Q: The target is a DUF2963 domain-containing protein from Candidatus Phytoplasma solani: MVRPLKTINNQRRIKKMQKAKEYQTINYQSDGKTINFIEEFDPSTDKPVKTTFYQSDGTTVDYISEFDPSTRKIVKVTNFQQDGTTVDSISDFDPSTGKKVKTINYRSDGTIIDIFNF

The starting nanobody, numbered sequentially along its chain, is: QVQLQESGGGLVQPGGSLRLSCAASGRTGGFSTAGWFRQAPGKGREFVASIRLSGGYTDYTDSVKGRFTISRDNAKNTMYLQMNNLKPEDTATYYCARFIMYGGTVDEDDVDHWGQGTQVTVSS

Predicted structure:
């Protein structure tokens, strides 16, 4: 498996008196310069709360994962269609177990195709 | 549930090629990623390759880079693994999988659904 050779976290050091400071790391594709995904952190806990995955171009959103800040388990995944803006599906997860509990699939016009409960 | 059916395994000489297919049916939505894992006798399942279903980003374990190519045909809900220049160490049961990646790596515990497996044997 080829991963980005390093994660650059120039913002990881937190000053407690700073407000509105975004905390994120950028992970790159194997070329070392095209973005694979960006992790965003809760500044109070220094734990991930959101990861945005990009398509091969490094700019168009592929899907977004969201995490419970206390349990650090996945709670929501939004999959986008190839345009990076139209929702394809939304999956919800139990914040205590991290297991998938529901997926809603959407048509391109935003109407629901179906709902799966797990 | 999603149903995954592998095909294309078989017996092949070293240096030969095989193309594996994984057809998905049933509830196919709600996954970001499809991939292949393999299990040699006496070993755990190891990651081989993945492709993001919407974005097309591909990833490979180092030992197969340049020899294996993963692809998909979303209209047919089918994923493929083209395996070239096969070596005896590629001998394994190959499993297709569907999952959501949460970080930059994936292991077998992250897989939401497995196929039944197809045998690939590369005999010297």
């Amino acid at each position: 498996m080829v991963r980005p050779l390093k994660t650059i976290n120039n913002q990881r050091r937190i000053k407690k008196m700073q407000k509105a400071k975004e905390y994120q790391t950028i992970n790159y594709q194997s070329d070392g310069k095209t973005i694979n995904f960006i992790e965003e952190f809760d500044p109070s806990t220094d734990k991930p709360v959101k990861t945005t995955f990009y398509q091969s171009d490094g700019t168009t959103v592929d899907y977004i994962s969201e995490f419970d800040p206390s349990t650090r388990k996945i709670v929501k995944v939004t999959n986008f269609q190839q345009d990076g803006t139209t929702v394809d599906s939304i999956s919800d997860f139990d914040p205590s177990t991290g297991k998938k509990v529901k997926t809603i699939n959407y048509r391109s016009d935003g109407t629901i195709i179906d709902i799966f409960n797990f | 549930q999603v149903q995954l059916q592998e095909s294309g395994g078989g017996l092949v000489q070293p240096g030969g090629s095989l193309r594996l297919s994984c057809a998905a049916s049933g509830r196919t939505g709600g996954f970001s990623t499809a991939g292949w894992f393999r299990q040699a006798p006496g070993k755990g399942r190891e990651f081989v390759a993945s492709i993001r279903l919407s974005g097309g980003y591909t990833d490979y374990t180092d030992s197969v880079k340049g020899r294996f190519t993963i692809s998909r045909d979303n209209a047919k809900n089918t994923m493929y693994l083209q395996m070239n220049n096969l070596k005896p160490e590629d001998t394994a049961t190959y499993y297709c999988a569907r999952f959501i990646m949460y970080g930059g790596t994936v292991d077998e515990d992250d897989v939401d659904h497995w196929g039944q497996g197809t045998q690939v044997t590369v005999s010297s």

All structures and binding outcomes here are computed rather than measured.

What does S32N do in the binder's CDR1?

A: It is predicted to improve binding greatly and becomes the current lead. Ser32 only rests against the target's Tyr63, whereas Asn32 keeps that contact and also packs against and hydrogen bonds to the target's Asn79. The longer amide probably reaches a partner that serine cannot. Elsewhere, the backbone of binder Tyr102 gains a hydrogen bond to target Ser65, while that of binder Tyr57 loses one to target Ser56.

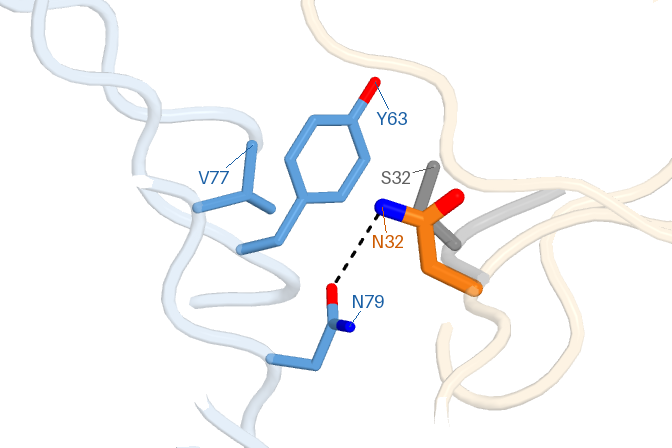
S32N beside the target's Tyr63, Val77 and Asn79, with the old side chain gray, the new one orange and target residues blue. Only one of the repeated predictions is pictured each time, with dashes for its possible hydrogen bonds; the discussion ignores those that don't recur across predictions.

Q: What about Y102K/G103N in CDR3?

A: This pair is predicted to improve binding, so both edits join the current lead. Tyr102 lies against the target's Phe67 and Ile74. Lys102 gives up Phe67 but keeps Ile74, adds Val77 and Phe93, and hydrogen bonds to the backbone of target Gly98. Lysine plausibly suits this spot because its hydrocarbon stem can cross a nonpolar patch and end in a polar bond. Asn103, like the glycine before it, hardly meets the target, though the neighboring binder Gly104 gains a backbone hydrogen bond to target Tyr63. The two edits' shares are not separated.

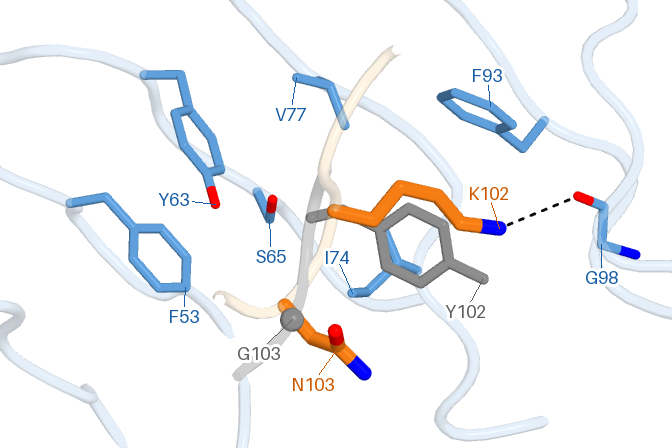
Y102K/G103N with the target's Tyr63, Ile74, Val77, Phe93 and Gly98.

Q: How does I100L fare, also in CDR3?

A: It is predicted to impair binding and is dropped. Both side chains sit on the target's Val77 and Phe93, but with leucine, binder Met101 loses its backbone hydrogen bond to target Tyr63 and binder Lys102 comes off Val77. Isoleucine's branch close to the backbone may help hold the loop in shape.

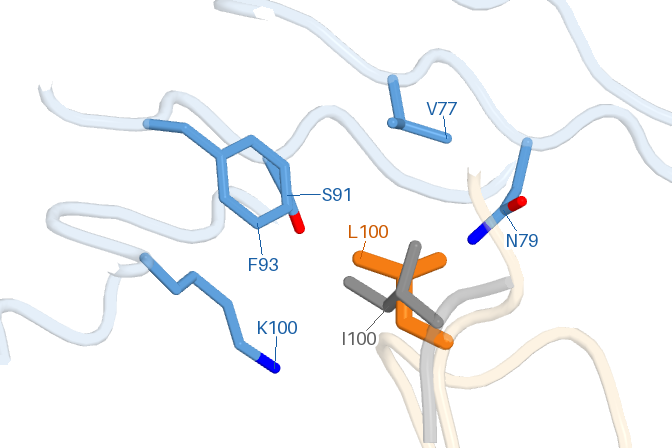
I100L beside the target's Val77 and Phe93.

Q: And R52Y/S54I in CDR2?

A: Binding is predicted to be greatly impaired, so the current lead stays. Arg52 forms a salt bridge with the target's Asp62 and hydrogen bonds to its Asn36 and Tyr54 backbone. The neutral Tyr52 is left with packing and a hydrogen bond at target Tyr63. Ile54 touches target Gln82 but lacks the hydroxyl that bonds Ser54 to the backbone of target Phe80. Either polar loss could be responsible.

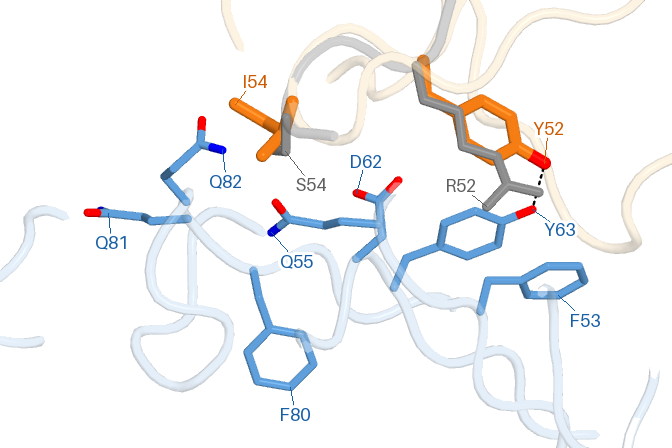
R52Y/S54I near the target's Asp62, Tyr63, Phe80 and Gln82.

Q: What happens with K102S/D112S in CDR3?

A: The variant is predicted to impair binding severely and is set aside. Ser102 keeps the backbone bond to target Ser65 and the contact with Ile74, but no longer reaches Val77, Phe93 or Gly98. Ser112 has no lasting target contact, whereas Asp112 forms a salt bridge with the target's Lys100. Lost reach and lost charge pairing may both contribute.

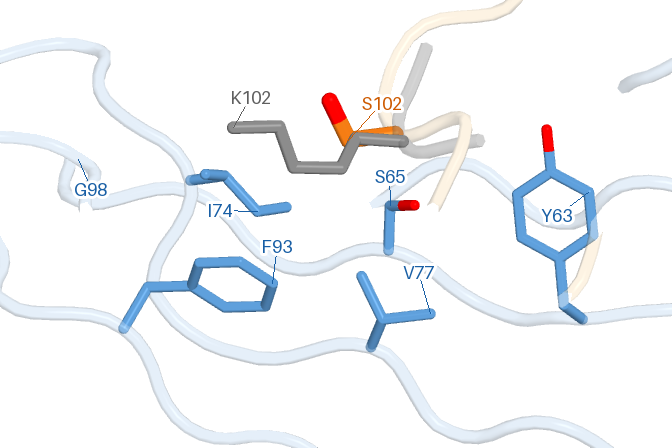
K102S with the target's Ser65, Ile74, Val77, Phe93 and Gly98.

Q: How about F31Y/Y57R, spanning CDR1 and CDR2?

A: Together they are predicted to improve binding, and the variant becomes the current lead. Tyr57 only leans on the target's Gln29. Arg57 instead lies along target Gln55 and Ser56 and hydrogen bonds to Asn36 and the Tyr54 backbone, taking over two bonds from binder Arg52. A long side chain with several hydrogen bond donors seems well suited to this polar edge. Position 31 only grazes target Asn79 and Lys100 with either ring.

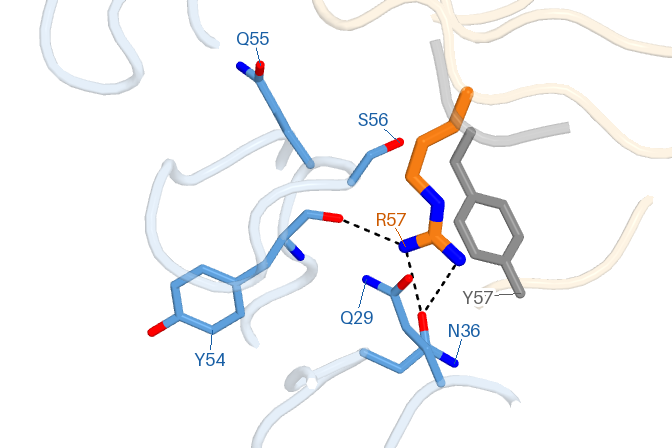
Y57R among the target's Gln29, Asn36, Tyr54, Gln55 and Ser56.

Q: What if N32S/K102Y restores two starting residues?

A: That is predicted to impair binding, and the current lead is unchanged. Ser32 loses the hydrogen bond to target Asn79, and Tyr102 keeps Ser65 and Ile74 but misses Val77, Phe93 and Gly98. The binder also shifts on the target, with its Tyr31 meeting target Phe118, so the cost is hard to assign to one site.

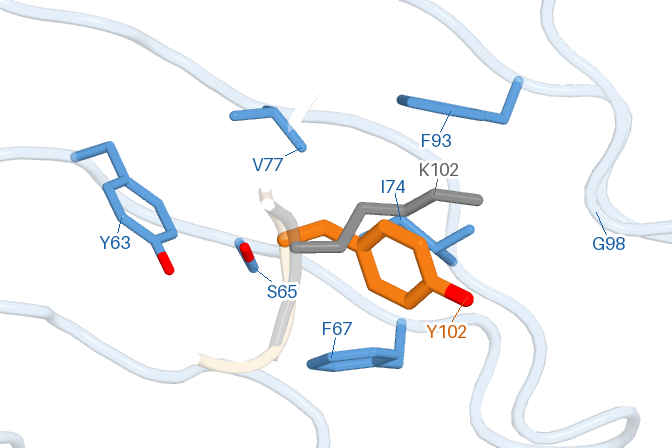
K102Y near the target's Ile74, Val77, Phe93 and Gly98.

Q: And R27I/K102Y?

A: This combination is also predicted to impair binding and is not kept. In CDR1, Ile27 rests on the target's Phe116 just as Arg27 does. Tyr102 picks up target Phe67 but again forfeits Val77, Phe93 and the Gly98 bond. The contacts point toward position 102, although an effect of removing Arg27 cannot be excluded.

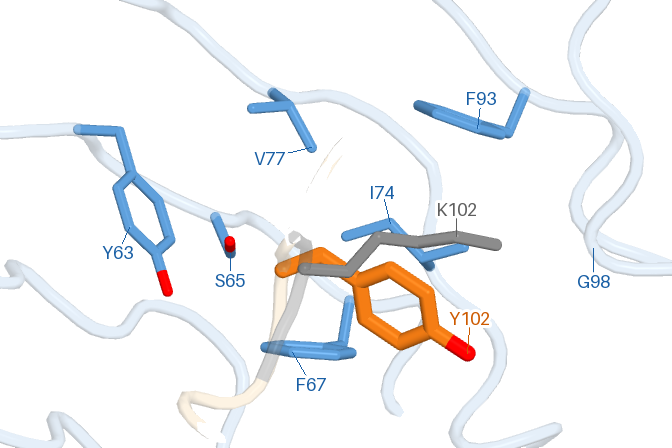
K102Y alongside the target's Phe67, Ile74, Val77, Phe93 and Gly98.

Q: What comes of Y31N/R57M?

A: It is predicted to impair binding sharply, so neither edit carries forward. Methionine is long but cannot donate arginine's hydrogen bonds, and Met57 touches only target Gln29, abandoning Asn36 and Tyr54 through Ser56. Asn31 just brushes target Lys100. CDR1 rearranges its contacts too: binder Gly30 loses its backbone bond to target Asn105, and new ones, including a salt bridge from binder Arg27 to target Asp114, apparently fail to compensate.

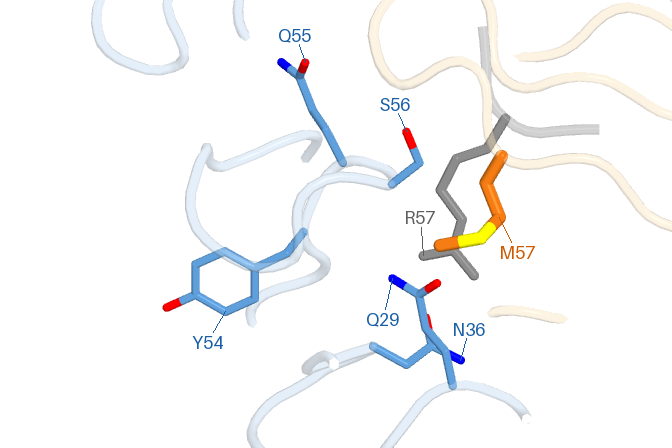
R57M with the target's Gln29, Asn36, Tyr54, Gln55 and Ser56.

Q: What does N32Q do?

A: It is predicted to impair binding greatly and is discarded. Gln32 still packs against and hydrogen bonds to the target's Asn79, so the contacts do not explain the result. One possibility is that the extra methylene makes the same bond geometrically awkward.

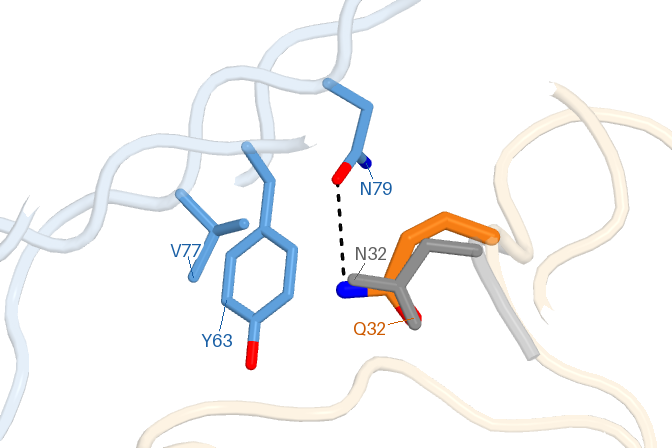
N32Q beside the target's Tyr63, Val77 and Asn79.

Q: How does N32L/K102D turn out?

A: Binding is predicted to be severely impaired, and the current lead stands. No reliable bound arrangement emerges, so the new contacts cannot be described. Leucine cannot reproduce Asn32's hydrogen bond to target Asn79. Aspartate is short and negative, an unlikely substitute for a lysine that spans the target's nonpolar Ile74, Val77 and Phe93.

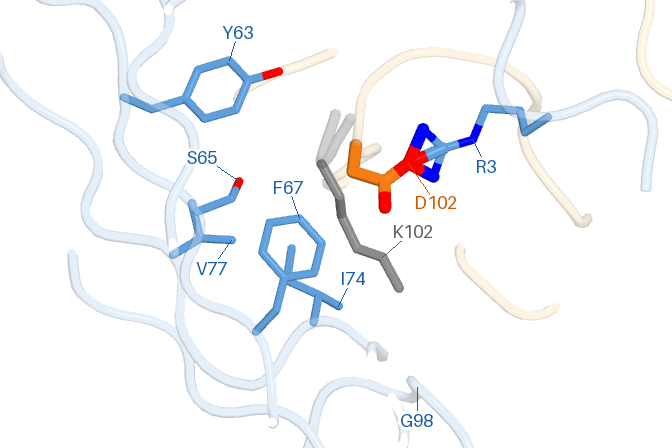
K102D with the target's Ser65, Ile74, Val77 and Gly98.

Q: What about Y31Q/R57M?

A: These edits are predicted to impair binding and are left behind. Met57 again trades arginine's hydrogen bonds for a contact with target Gln29, and Gln31 scarcely touches target Lys100. The penalty is milder than with Y31N/R57M, which suggests that position 31 matters despite its faint contact, perhaps by shaping CDR1.

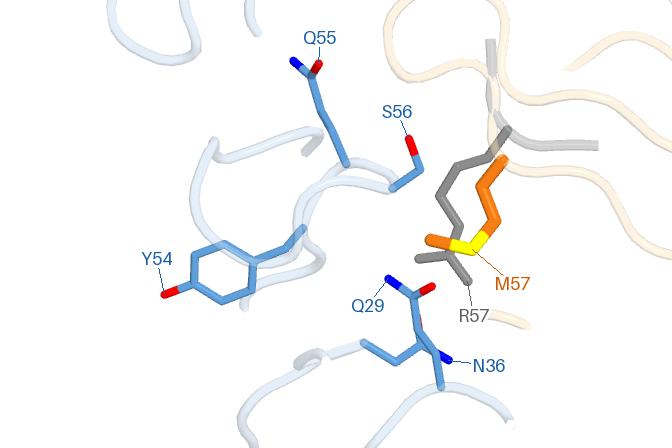
R57M near the target's Gln29, Asn36 and Tyr54.

Q: And R52Y/M101Y, in CDR2 and CDR3?

A: The pair is predicted to impair binding heavily and is not adopted. In the current lead, Arg52 and Met101 both press on the target's Tyr63, and Arg52 pairs with target Asp62. The variant has no dependable modelled placement. Losing the charge and crowding two rings around Tyr63 are plausible causes, but neither is isolated.

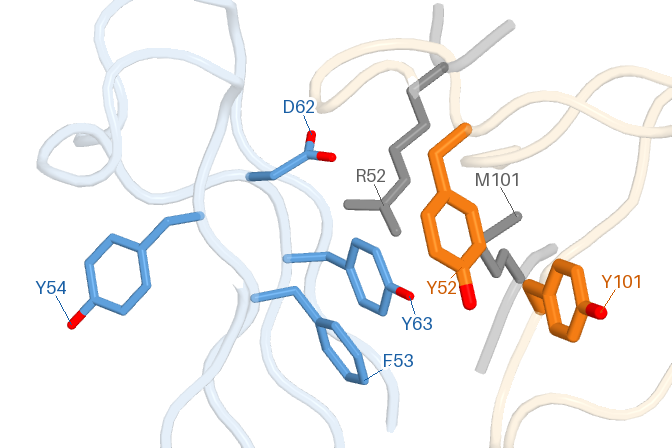
R52Y/M101Y around the target's Asp62 and Tyr63.

Q: What does R57Y do on its own?

A: The reversion is predicted to impair binding, so Arg57 stays. Tyr57 returns to target Gln29, giving up the bonds to Asn36 and Tyr54 and the packing on Gln55 and Ser56. Binder Arg52 recovers its bond to the Tyr54 backbone, apparently too little to make up the loss. Because Tyr31 remains in place, this variant shows that arginine at 57 helps in its own right.

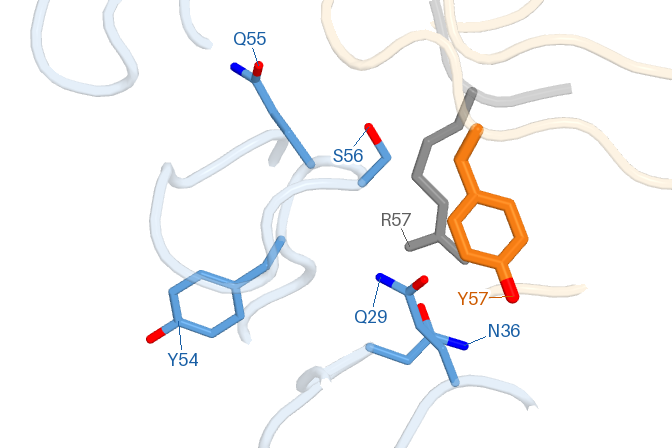
R57Y among the target's Gln29, Asn36, Tyr54, Gln55 and Ser56.

Q: What is the effect of G30N/N32V in CDR1?

A: It is predicted to impair binding greatly and is not retained. Asn30 touches the target's Phe116 but loses Gly30's backbone bond to target Asn105. Val32 packs on target Asn79 with no hydrogen bond. The binder shifts as well, and its Arg57 and Lys102 lose target Ser56 and Val77, respectively. The loop may need glycine's flexibility, asparagine's amide or both.

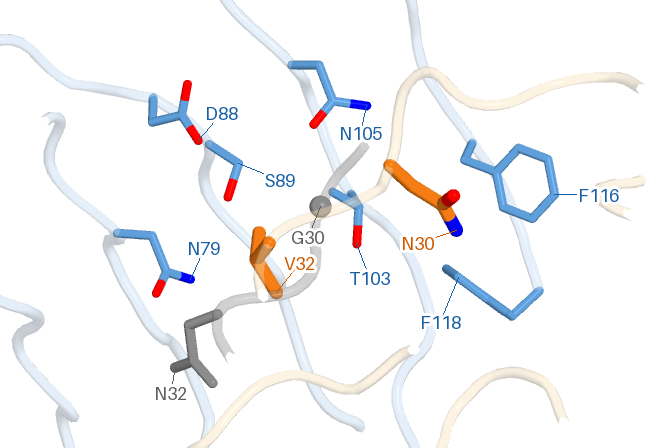
G30N/N32V near the target's Asn79, Asn105 and Phe116.

Q: Which design comes out best overall?

A: The one carrying F31Y/S32N/Y57R/Y102K/G103N. It has a confidently modelled interface and is predicted to bind far better than the starting nanobody.

Its sequence is: QVQLQESGGGLVQPGGSLRLSCAASGRTGGYNTAGWFRQAPGKGREFVASIRLSGGRTDYTDSVKGRFTISRDNAKNTMYLQMNNLKPEDTATYYCARFIMKNGTVDEDDVDHWGQGTQVTVSS

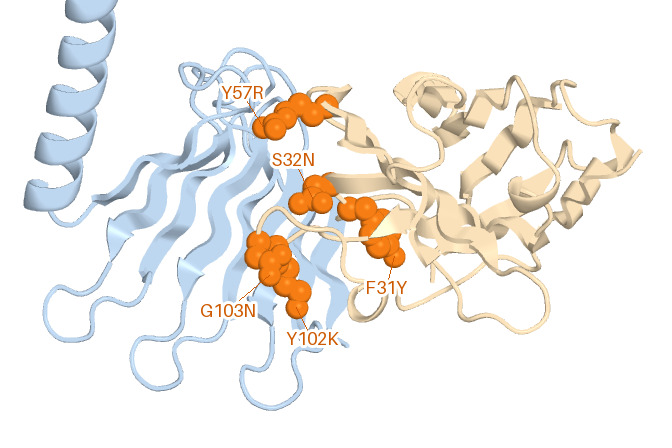
The whole final complex, with the target pale blue, the binder pale orange and side chains that differ from the start shown as orange spheres.

Q: What does this target want from a binder?

A: The predictions favor close packing on its strands, anchored by well-placed polar groups. The single edits give the clearest guidance: asparagine at binder position 32 for target Asn79, arginine at 57 for target Asn36 and the Tyr54 backbone, and isoleucine at 100 over target Val77 and Phe93.

Combined edits suggest keeping the binder's long Lys102, which crosses the nonpolar patch to target Gly98, and its two salt bridges, Arg52 to target Asp62 and Asp112 to target Lys100. They also support binder Gly30 against target Asn105, Ser54 against the target's Phe80 backbone and Met101 on target Tyr63, with less certainty about each one's share.

The predictions disfavor variants that shorten Lys102 or make it aromatic, put tyrosine at 52, or replace Arg57 with tyrosine or methionine. Even the conservative N32Q and I100L are predicted to impair binding, so length and branching appear to matter here alongside chemistry.